# Fitting an antibody to a phage PVL protein

The binder covers a patch of strands and loops on the phage PVL protein of an unclassified Sepunavirus. The patch includes aromatic Tyr79, Tyr84 and Phe89, aliphatic Ile109, acidic Glu77, Asp83 and Asp91, and basic Lys86.

Target sequence: MVKIKRKIEMALPELIEYVWKNNIKEKTFYSNLDNSCVRFNRFQTVFIDDPINKDETFTVEVEEEITEKTKLDSVLEIYTNLDYTKSKFPDIHKSVSINDILGYTSNRIVTKCIYLVNEDDTMTLIWKDGELVK

Starting antibody Fv: VH: EVQLVQSGAEVKKPGESLKISCKGSGYTFTDYLIGWVRQMPGKGLEWMGIIDPDDSDARYSPSFQGQVTISADKSISTAYLQWSSLKASDTAMYYCARLRLPTTSYDFWGQGTLVTVSS VL: DIQMTQSPSSLSASVGDRVTITCRASQSVRKFLNWYQQKPGKAPKLLIYAASSLQSGVPSRFSGSGSGTDFTLTISSLQPEDFATYYCQQSLSLPITFGQGTKVEVK

A model of the two together, with the target as the first chain:
Amino acid sequence: MVKIKRKIEMALPELIEYVWKNNIKEKTFYSNLDNSCVRFNRFQTVFIDDPINKDETFTVEVEEEITEKTKLDSVLEIYTNLDYTKSKFPDIHKSVSINDILGYTSNRIVTKCIYLVNEDDTMTLIWKDGELVK
Amino acid sequence: EVQLVQSGAEVKKPGESLKISCKGSGYTFTDYLIGWVRQMPGKGLEWMGIIDPDDSDARYSPSFQGQVTISADKSISTAYLQWSSLKASDTAMYYCARLRLPTTSYDFWGQGTLVTVSS
Amino acid sequence: DIQMTQSPSSLSASVGDRVTITCRASQSVRKFLNWYQQKPGKAPKLLIYAASSLQSGVPSRFSGSGSGTDFTLTISSLQPEDFATYYCQQSLSLPITFGQGTKVEVK
């Protein structure tokens, strides 16, 4: 199942719950407001080394499984056109789901595959021939 | 340098046949489709049809299906537009243009062939 | 068949004006929309392909935008050589179809 990485802002209670639930170890998080830190050791023991205000947030990179409904920042569609059968056609979509792309199709267009365009300009195949990539 | 050179102007009478040509040079002729576009005096552009010169597969606008024949001879890098029986309403400028894939755009055009059909 | 409707049919403008021409498709053509310029007695010239891509050798004052059914050609600062007729054209599906044209005239 294809997963994407997202940066999410969490308050301190959310951060602690996320770290413990996901078995994250040996990691330090810094407040978005200042250098206040919250650290977890190899046993997931939380250390709150500085005062943390209620409204302070921490940026956390999380993994999320994609579905055909997940909005994706940048995707490359490859399709065929029944009127120009000797070519494959690329189209880049922004802020769309797989379902949005497939709803954009006409009876002359057959979507072959869809790639997620990553921030490092690599591409990850996420959908092919009617199915999410497993 | 890419060029599409069309045959010269024609003056014809109704009922006569005509075959005009479009010769491509400066590129690999079979790598591009060739389209034909009509422009009647003072009017806009009308797409007539397109041909793949590699296999001679031609497709026509419904308005021109059965009215003209589009053909190509890839051995001499030439496309043709042909009427078996001209009408006065065929008086127009005729352009050939090459279609670039996958962008499906006409990036180079011939100079045009003026066809005049009058009694 | 996909019908292409341009607006306006003609306009008058002065050198330096920002000119905007619109093109509407009767159904989605995705980004398969091209813009051509034609001067009297001359063959059409490709300006913009794939809705927004500038053809090589075309001045950067020309720009295209849109996708799906609604498209715009913009000339940011009209020059004397830009008085001409402009055509949009879809090529998503056969038959290829052109808009009726927009004549840009000196005011």
């Amino acid at each position: 199942m294809v997963k994407i990485k997202r940066k999410i802002e969490m308050a301190l209670p959310e951060l602690i719950e996320y770290v413990w639930k996901n078995n994250i170890k040996e990691k330090t998080f810094y407040s978005n407001l200042d250098n206040s830190c919250v650290r977890f050791n190899r046993f997931q023991t939380v250390f709150i080394d500085d005062p943390i205000n209620k409204d302070e947030t921490f940026t956390v990179e999380v993994e999320e499984e994609i579905t055909e409904k997940t909005k994706l920042d940048s995707v490359l569609e490859i399709y065929t056109n029944l009127d120009y059968t000797k070519s494959k056609f690329p189209d880049i979509h922004k802020s769309v789901s797989i379902n949005d792309i497939l709803g954009y199709t006409s009876n002359r267009i057959v979507t072959k595959c869809i790639y997620l365009v990553n921030e490092d300009d690599t591409m990850t195949l996420i959908w092919k021939d009617g199915e999410l990539v497993k | 340098e890419v060029q599409l050179v069309q045959s010269g102007a024609e003056v014809k009478k109704p009922g006569e046949s005509l075959k005009i040509s479009c010769k491509g040079s400066g590129y690999t002729f079979t790598d591009y489709l060739i389209g034909w576009v009509r422009q009647m005096p003072g009017k806009g552009l009308e797409w007539m049809g397109i041909i793949d010169p590699d296999d001679s597969d031609a497709r026509y606008s419904p308005s021109f299906q059965g009215q003209v024949t589009i053909s190509a001879d890839k051995s001499i890098s030439t496309a043709y537009l042909q009427w078996s029986s001209l009408k006065a309403s065929d008086t127009a400028m005729y352009y050939c243009a090459r279609l670039r894939l996958p962008t499906t755009s006409y990036d180079f055009w011939g100079q045009g062939t003026l066809v005049t059909v009058s009694s | 068949d996909i019908q292409m409707t341009q607006s306006p049919s003609s306009l008058s403008a002065s050198v330096g004006d920002r000119v905007t021409i619109t093109c509407r498709a009767s159904q989605s053509v995705r980004k398969f929309l091209n813009w051509y310029q034609q001067k009297p007695g001359k063959a059409p010239k490709l300006l913009i392909y794939a809705a927004s891509s500038l053809q090589s050798g075309v001045p950067s004052r020309f720009s295209g935008s849109g996708s799906g059914t609604d498209f715009t050609l913009t000339i940011s600062s009209l020059q004397p050589e830009d008085f001409a007729t402009y055509y949009c054209q879809q090529s998503l599906s056969l038959p290829i179809t052109f808009g009726q044209g927009t004549k840009v005239e000196v005011k």

Numbering runs sequentially along each chain, with antibody residues marked heavy or light. Nothing here is measured in a lab: every structure and effect comes from computation. Each variant makes one change to the working design, the best so far, and is compared with it.

## Variant 1: light L94S

Problem: Light Leu94, in CDR-L3, packs against target Asp83 and Tyr84, and its backbone hydrogen-bonds to Asp83. What does serine do here?

Solution: Predicted affinity decreases sharply, and no reliable binding pose emerges. Serine is probably too small and polar to replace leucine's packing.

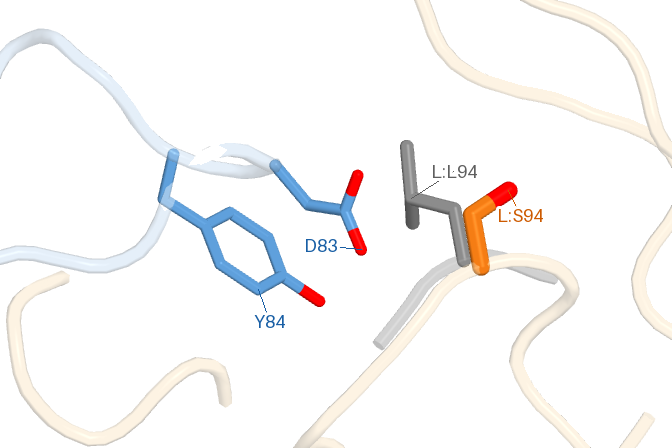
Light L94S laid onto the earlier pose beside target Asp83 and Tyr84, with the old side chain gray, the new one orange and target residues blue. The close-ups each come from a single predicted structure, whose polar contacts are dashed; a bond that most other predictions lack is treated as absent in the text.

## Variant 2: light L94F

Problem: What if the same leucine, against target Asp83 and Tyr84, becomes phenylalanine?

Solution: This variant is expected to be a stronger binder and becomes the working design. Phe94 keeps leucine's contacts, and heavy Leu33 now packs on Tyr84 too. The broader ring may enclose the tyrosine more snugly.

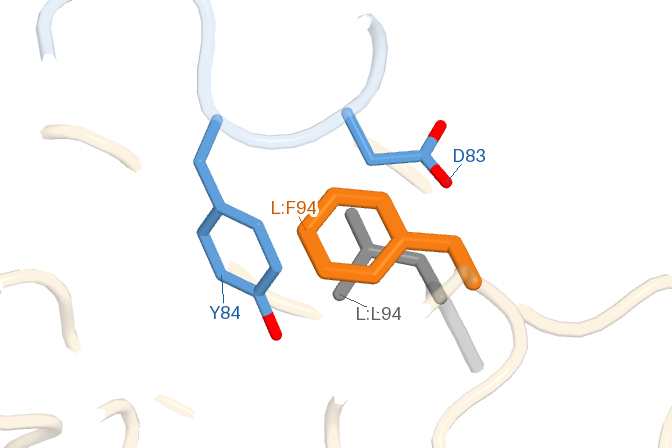
Light L94F with target Asp83 and Tyr84.

## Variant 3: light S91D

Problem: The backbone of light Ser91 hydrogen-bonds to target Tyr84. How does aspartate fare?

Solution: The change is predicted to be deleterious. The hydrogen bond survives, but light Arg30 loses its salt bridge to target Asp91. Added negative charge near an acidic surface may disturb that pairing.

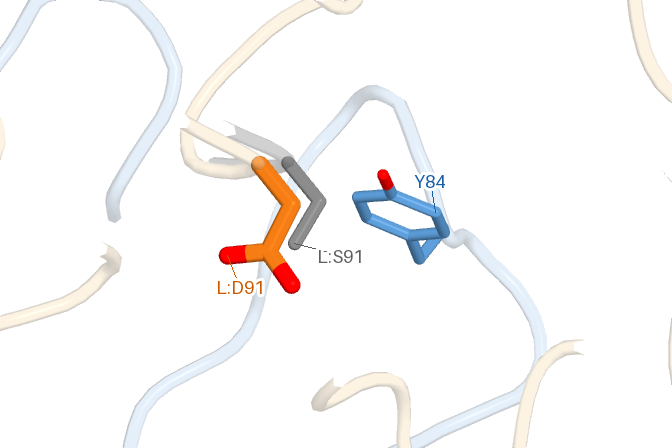
Light S91D with target Tyr84.

## Variant 4: light F94G

Problem: Light Phe94 rests on target Asp83 and Tyr84, with a backbone hydrogen bond to Asp83. What happens with glycine?

Solution: A much weaker binder is expected, with no dependable pose. Glycine and serine both have a backbone to offer, so hydrophobic bulk seems to be what matters here.

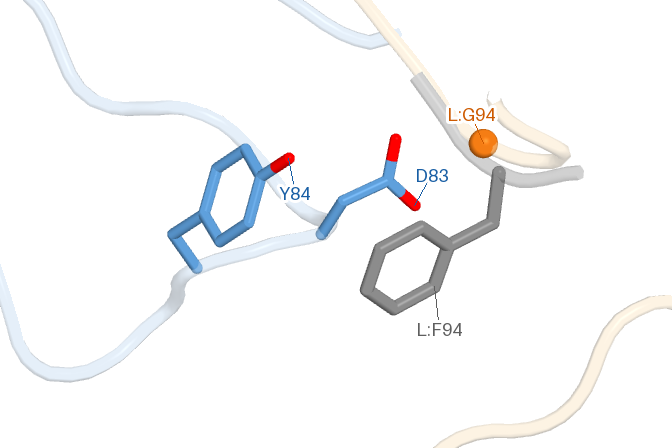
Light F94G with target Asp83 and Tyr84.

## Variant 5: light I96Y

Problem: Light Ile96 only grazes target Tyr84. What is the effect of tyrosine?

Solution: Predicted affinity decreases steeply, and the antibody finds no convincing placement. This position typically lies near the heavy–light junction, where a larger ring could crowd the pocket around Tyr84.

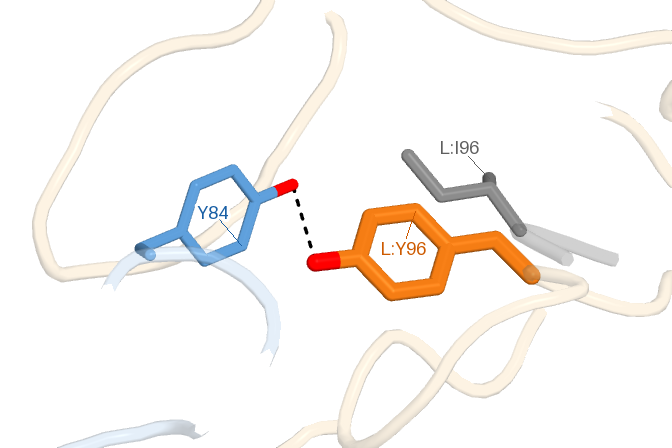
Light I96Y with target Tyr84.

## Variant 6: light L92H

Problem: Light Leu92 packs on target Ile109 and makes a backbone hydrogen bond to Asn81. How does histidine compare?

Solution: The change is predicted to be neutral, so leucine stays. His92 keeps both contacts, though light Arg30 leaves Ile109. A more polar ring apparently serves about as well.

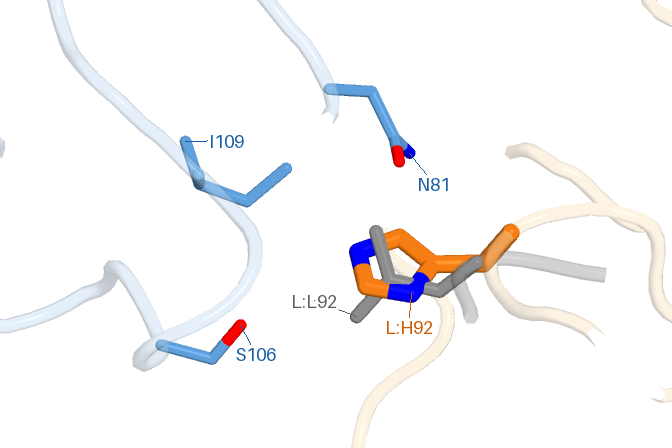
Light L92H with target Asn81, Ser106 and Ile109.

## Variant 7: light F32K

Problem: Light Phe32, in CDR-L1, lies against target Tyr79 and Phe89. What does lysine do?

Solution: Predicted affinity increases, and Lys32 joins the working design. Yet it only brushes those rings, and light Arg30 stops packing on target Tyr104 and Ile109. The contacts do not explain the gain.

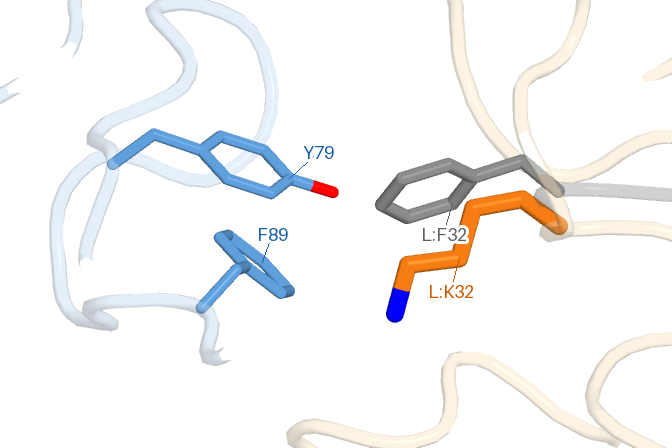
Light F32K with target Tyr79 and Phe89.

## Variant 8: light S93F

Problem: Light Ser93 makes only glancing contact with target Asp83. What follows from phenylalanine?

Solution: The change is predicted to be beneficial and is carried forward. Phe93 packs on target Asn81, Arg108 and Ile109. Light Phe94 gains a backbone hydrogen bond to Arg108, and light Arg30 returns to Ile109. The ring likely covers surface that serine cannot reach.

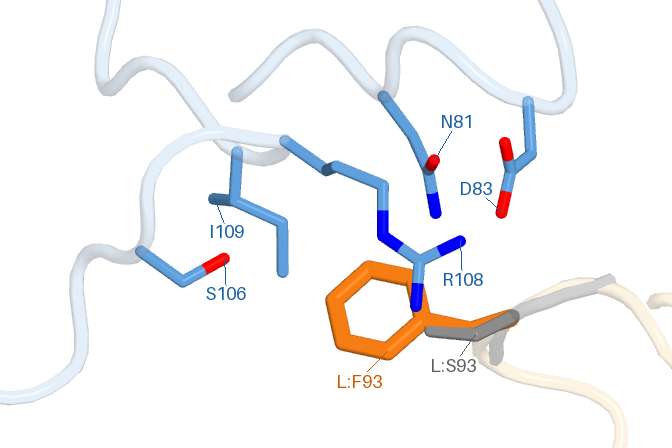
Light S93F with target Asn81, Asp83, Ser106, Arg108 and Ile109.

## Variant 9: heavy L33M

Problem: Heavy Leu33, in CDR-H1, packs against target Tyr84. How does methionine perform?

Solution: Predicted affinity holds level, and leucine remains. Met33 makes no lasting target contact, suggesting that the other residues around Tyr84 suffice.

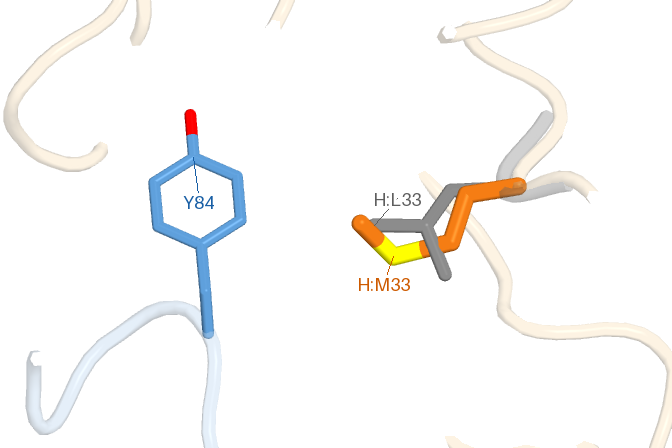
Heavy L33M with target Tyr84.

## Variant 10: heavy D55S

Problem: Heavy Asp55, in CDR-H2, forms a salt bridge with target Lys86. What happens with serine?

Solution: An equally strong binder is expected, so Asp55 stays. Ser55 has no stable contact, but heavy Asp54 pairs with Lys86 and heavy Arg59 with target Asp83. These new bridges probably compensate.

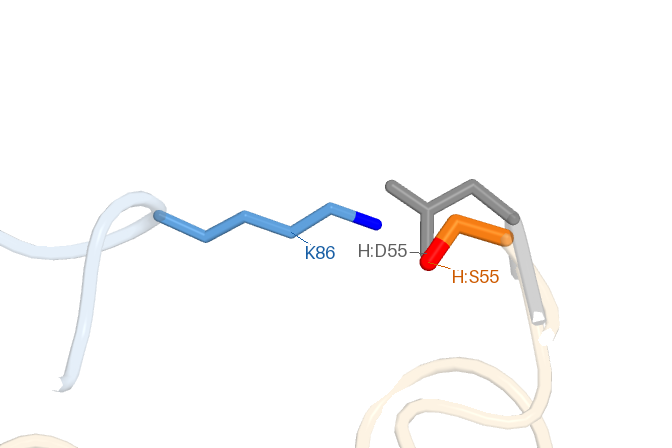
Heavy D55S with target Lys86.

## Variant 11: light R30D

Problem: Light Arg30 forms salt bridges with target Glu77 and Asp91 and packs on Tyr79 and Ile109. What does aspartate do?

Solution: This variant is expected to be a weaker binder. Asp30 loses those contacts and puts a negative charge near target Asp91, the likely cause. Light Leu92 also leaves Ile109, while heavy Leu99 gains packing on Tyr84.

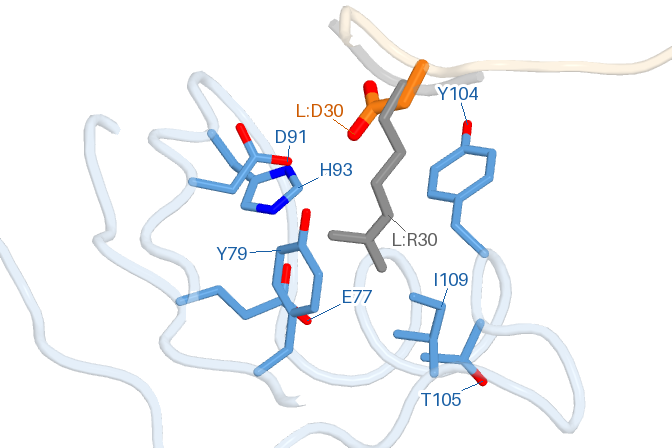
Light R30D with target Glu77, Tyr79, Asp91 and Ile109 among the surrounding residues.

## Variant 12: light K32I

Problem: In the working design, light Lys32 now packs on target Phe89. How does isoleucine compare?

Solution: Predicted affinity is essentially unchanged, and lysine is retained. Ile32 merely skims target Tyr79. Neither positive charge nor close packing seems necessary here.

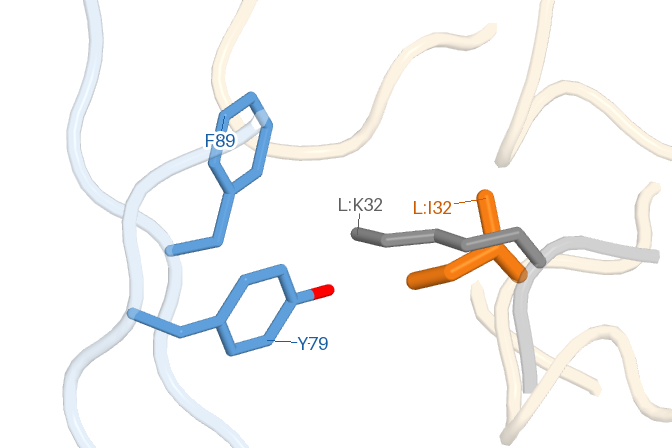
Light K32I with target Tyr79 and Phe89.

## Variant 13: heavy R59N

Problem: Heavy Arg59 lightly touches target Leu82, Asp83 and Thr85. What is the effect of asparagine?

Solution: The prediction is neutral, leaving arginine in place. The shorter Asn59 makes no persistent contact, so this edge of the interface probably contributes little.

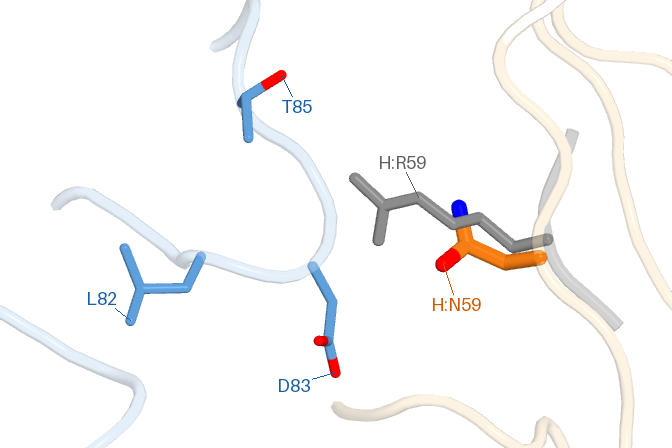
Heavy R59N with target Leu82, Asp83 and Thr85.

## Variant 14: light K31R

Problem: Light Lys31 forms a salt bridge with target Asp91 and hydrogen-bonds to the backbone of Ile92. How does arginine fare?

Solution: Similar affinity is predicted, and Lys31 stays. Arg31 just reaches Asp91, so nearby positive charge may be enough without lysine's exact bonds.

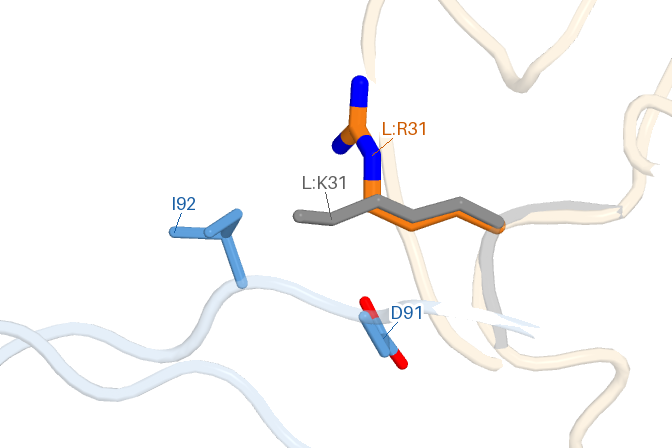
Light K31R with target Asp91 and Ile92.

## Variant 15: light L92F

Problem: Light Leu92 still packs on target Ile109 and hydrogen-bonds through its backbone to Asn81. What does phenylalanine do?

Solution: The change is predicted to be neutral and is not adopted. Phe92 keeps both contacts and adds target Tyr79, but light Arg30 loses Ile109, as it does with histidine. The gain and loss may cancel.

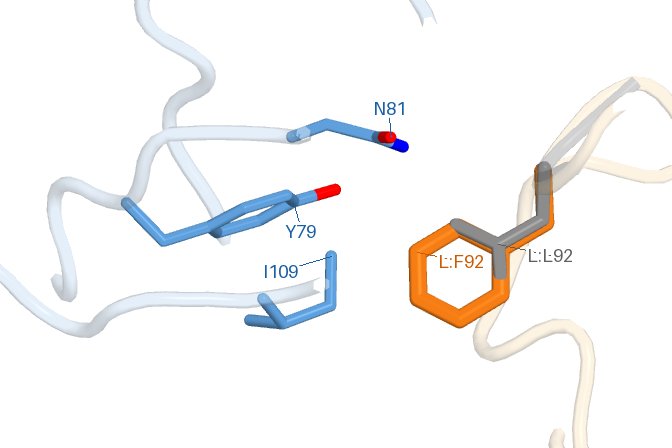
Light L92F with target Tyr79, Asn81 and Ile109.

## Variant 16: heavy D52E

Problem: Heavy Asp52 forms a salt bridge with target Lys86. What happens with the longer glutamate?

Solution: Predicted affinity stays about the same, so Asp52 remains. Glu52 keeps the bridge and also packs against Lys86, whose flexible side chain presumably accommodates either acid.

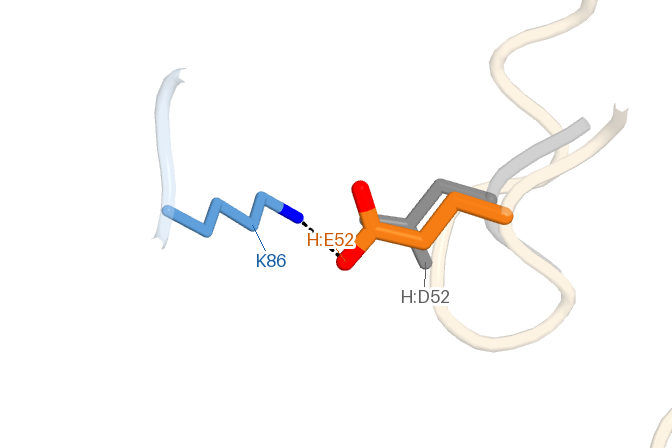
Heavy D52E with target Lys86.

## The resulting design

The best design combines light L94F, F32K and S93F. It is expected to be a much stronger binder than the start, although its modelled interface is only moderately confident.

Final sequence: VH: EVQLVQSGAEVKKPGESLKISCKGSGYTFTDYLIGWVRQMPGKGLEWMGIIDPDDSDARYSPSFQGQVTISADKSISTAYLQWSSLKASDTAMYYCARLRLPTTSYDFWGQGTLVTVSS VL: DIQMTQSPSSLSASVGDRVTITCRASQSVRKKLNWYQQKPGKAPKLLIYAASSLQSGVPSRFSGSGSGTDFTLTISSLQPEDFATYYCQQSLFFPITFGQGTKVEVK

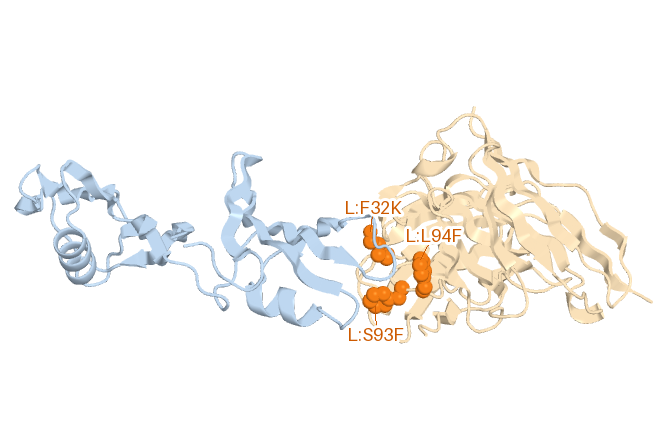
The final complex, with the target pale blue, the binder pale orange and the side chains that differ from the start as orange spheres.

## What this target wants

The predictions favor a large hydrophobic side chain at light 94 against target Asp83 and Tyr84, with phenylalanine the best tried. They also favor phenylalanine at light 93, covering target Asn81, Arg108 and Ile109. Heavy Leu101, Pro102 and Thr104 in CDR-H3 together pack around target Tyr84 and Phe89, though changes there are untested.

Charges should complement the surface: arginine at light 30 for target Glu77 and Asp91, a basic residue at light 31, and acids in CDR-H2 for target Lys86. Light 32 does better with lysine than phenylalanine, and isoleucine matches lysine. Light 92 and heavy 33, 52, 55 and 59 tolerate the changes tried.

The predictions argue against aspartate at light 30 or 91 and, most strongly, against tiny side chains at light 94 or tyrosine at light 96.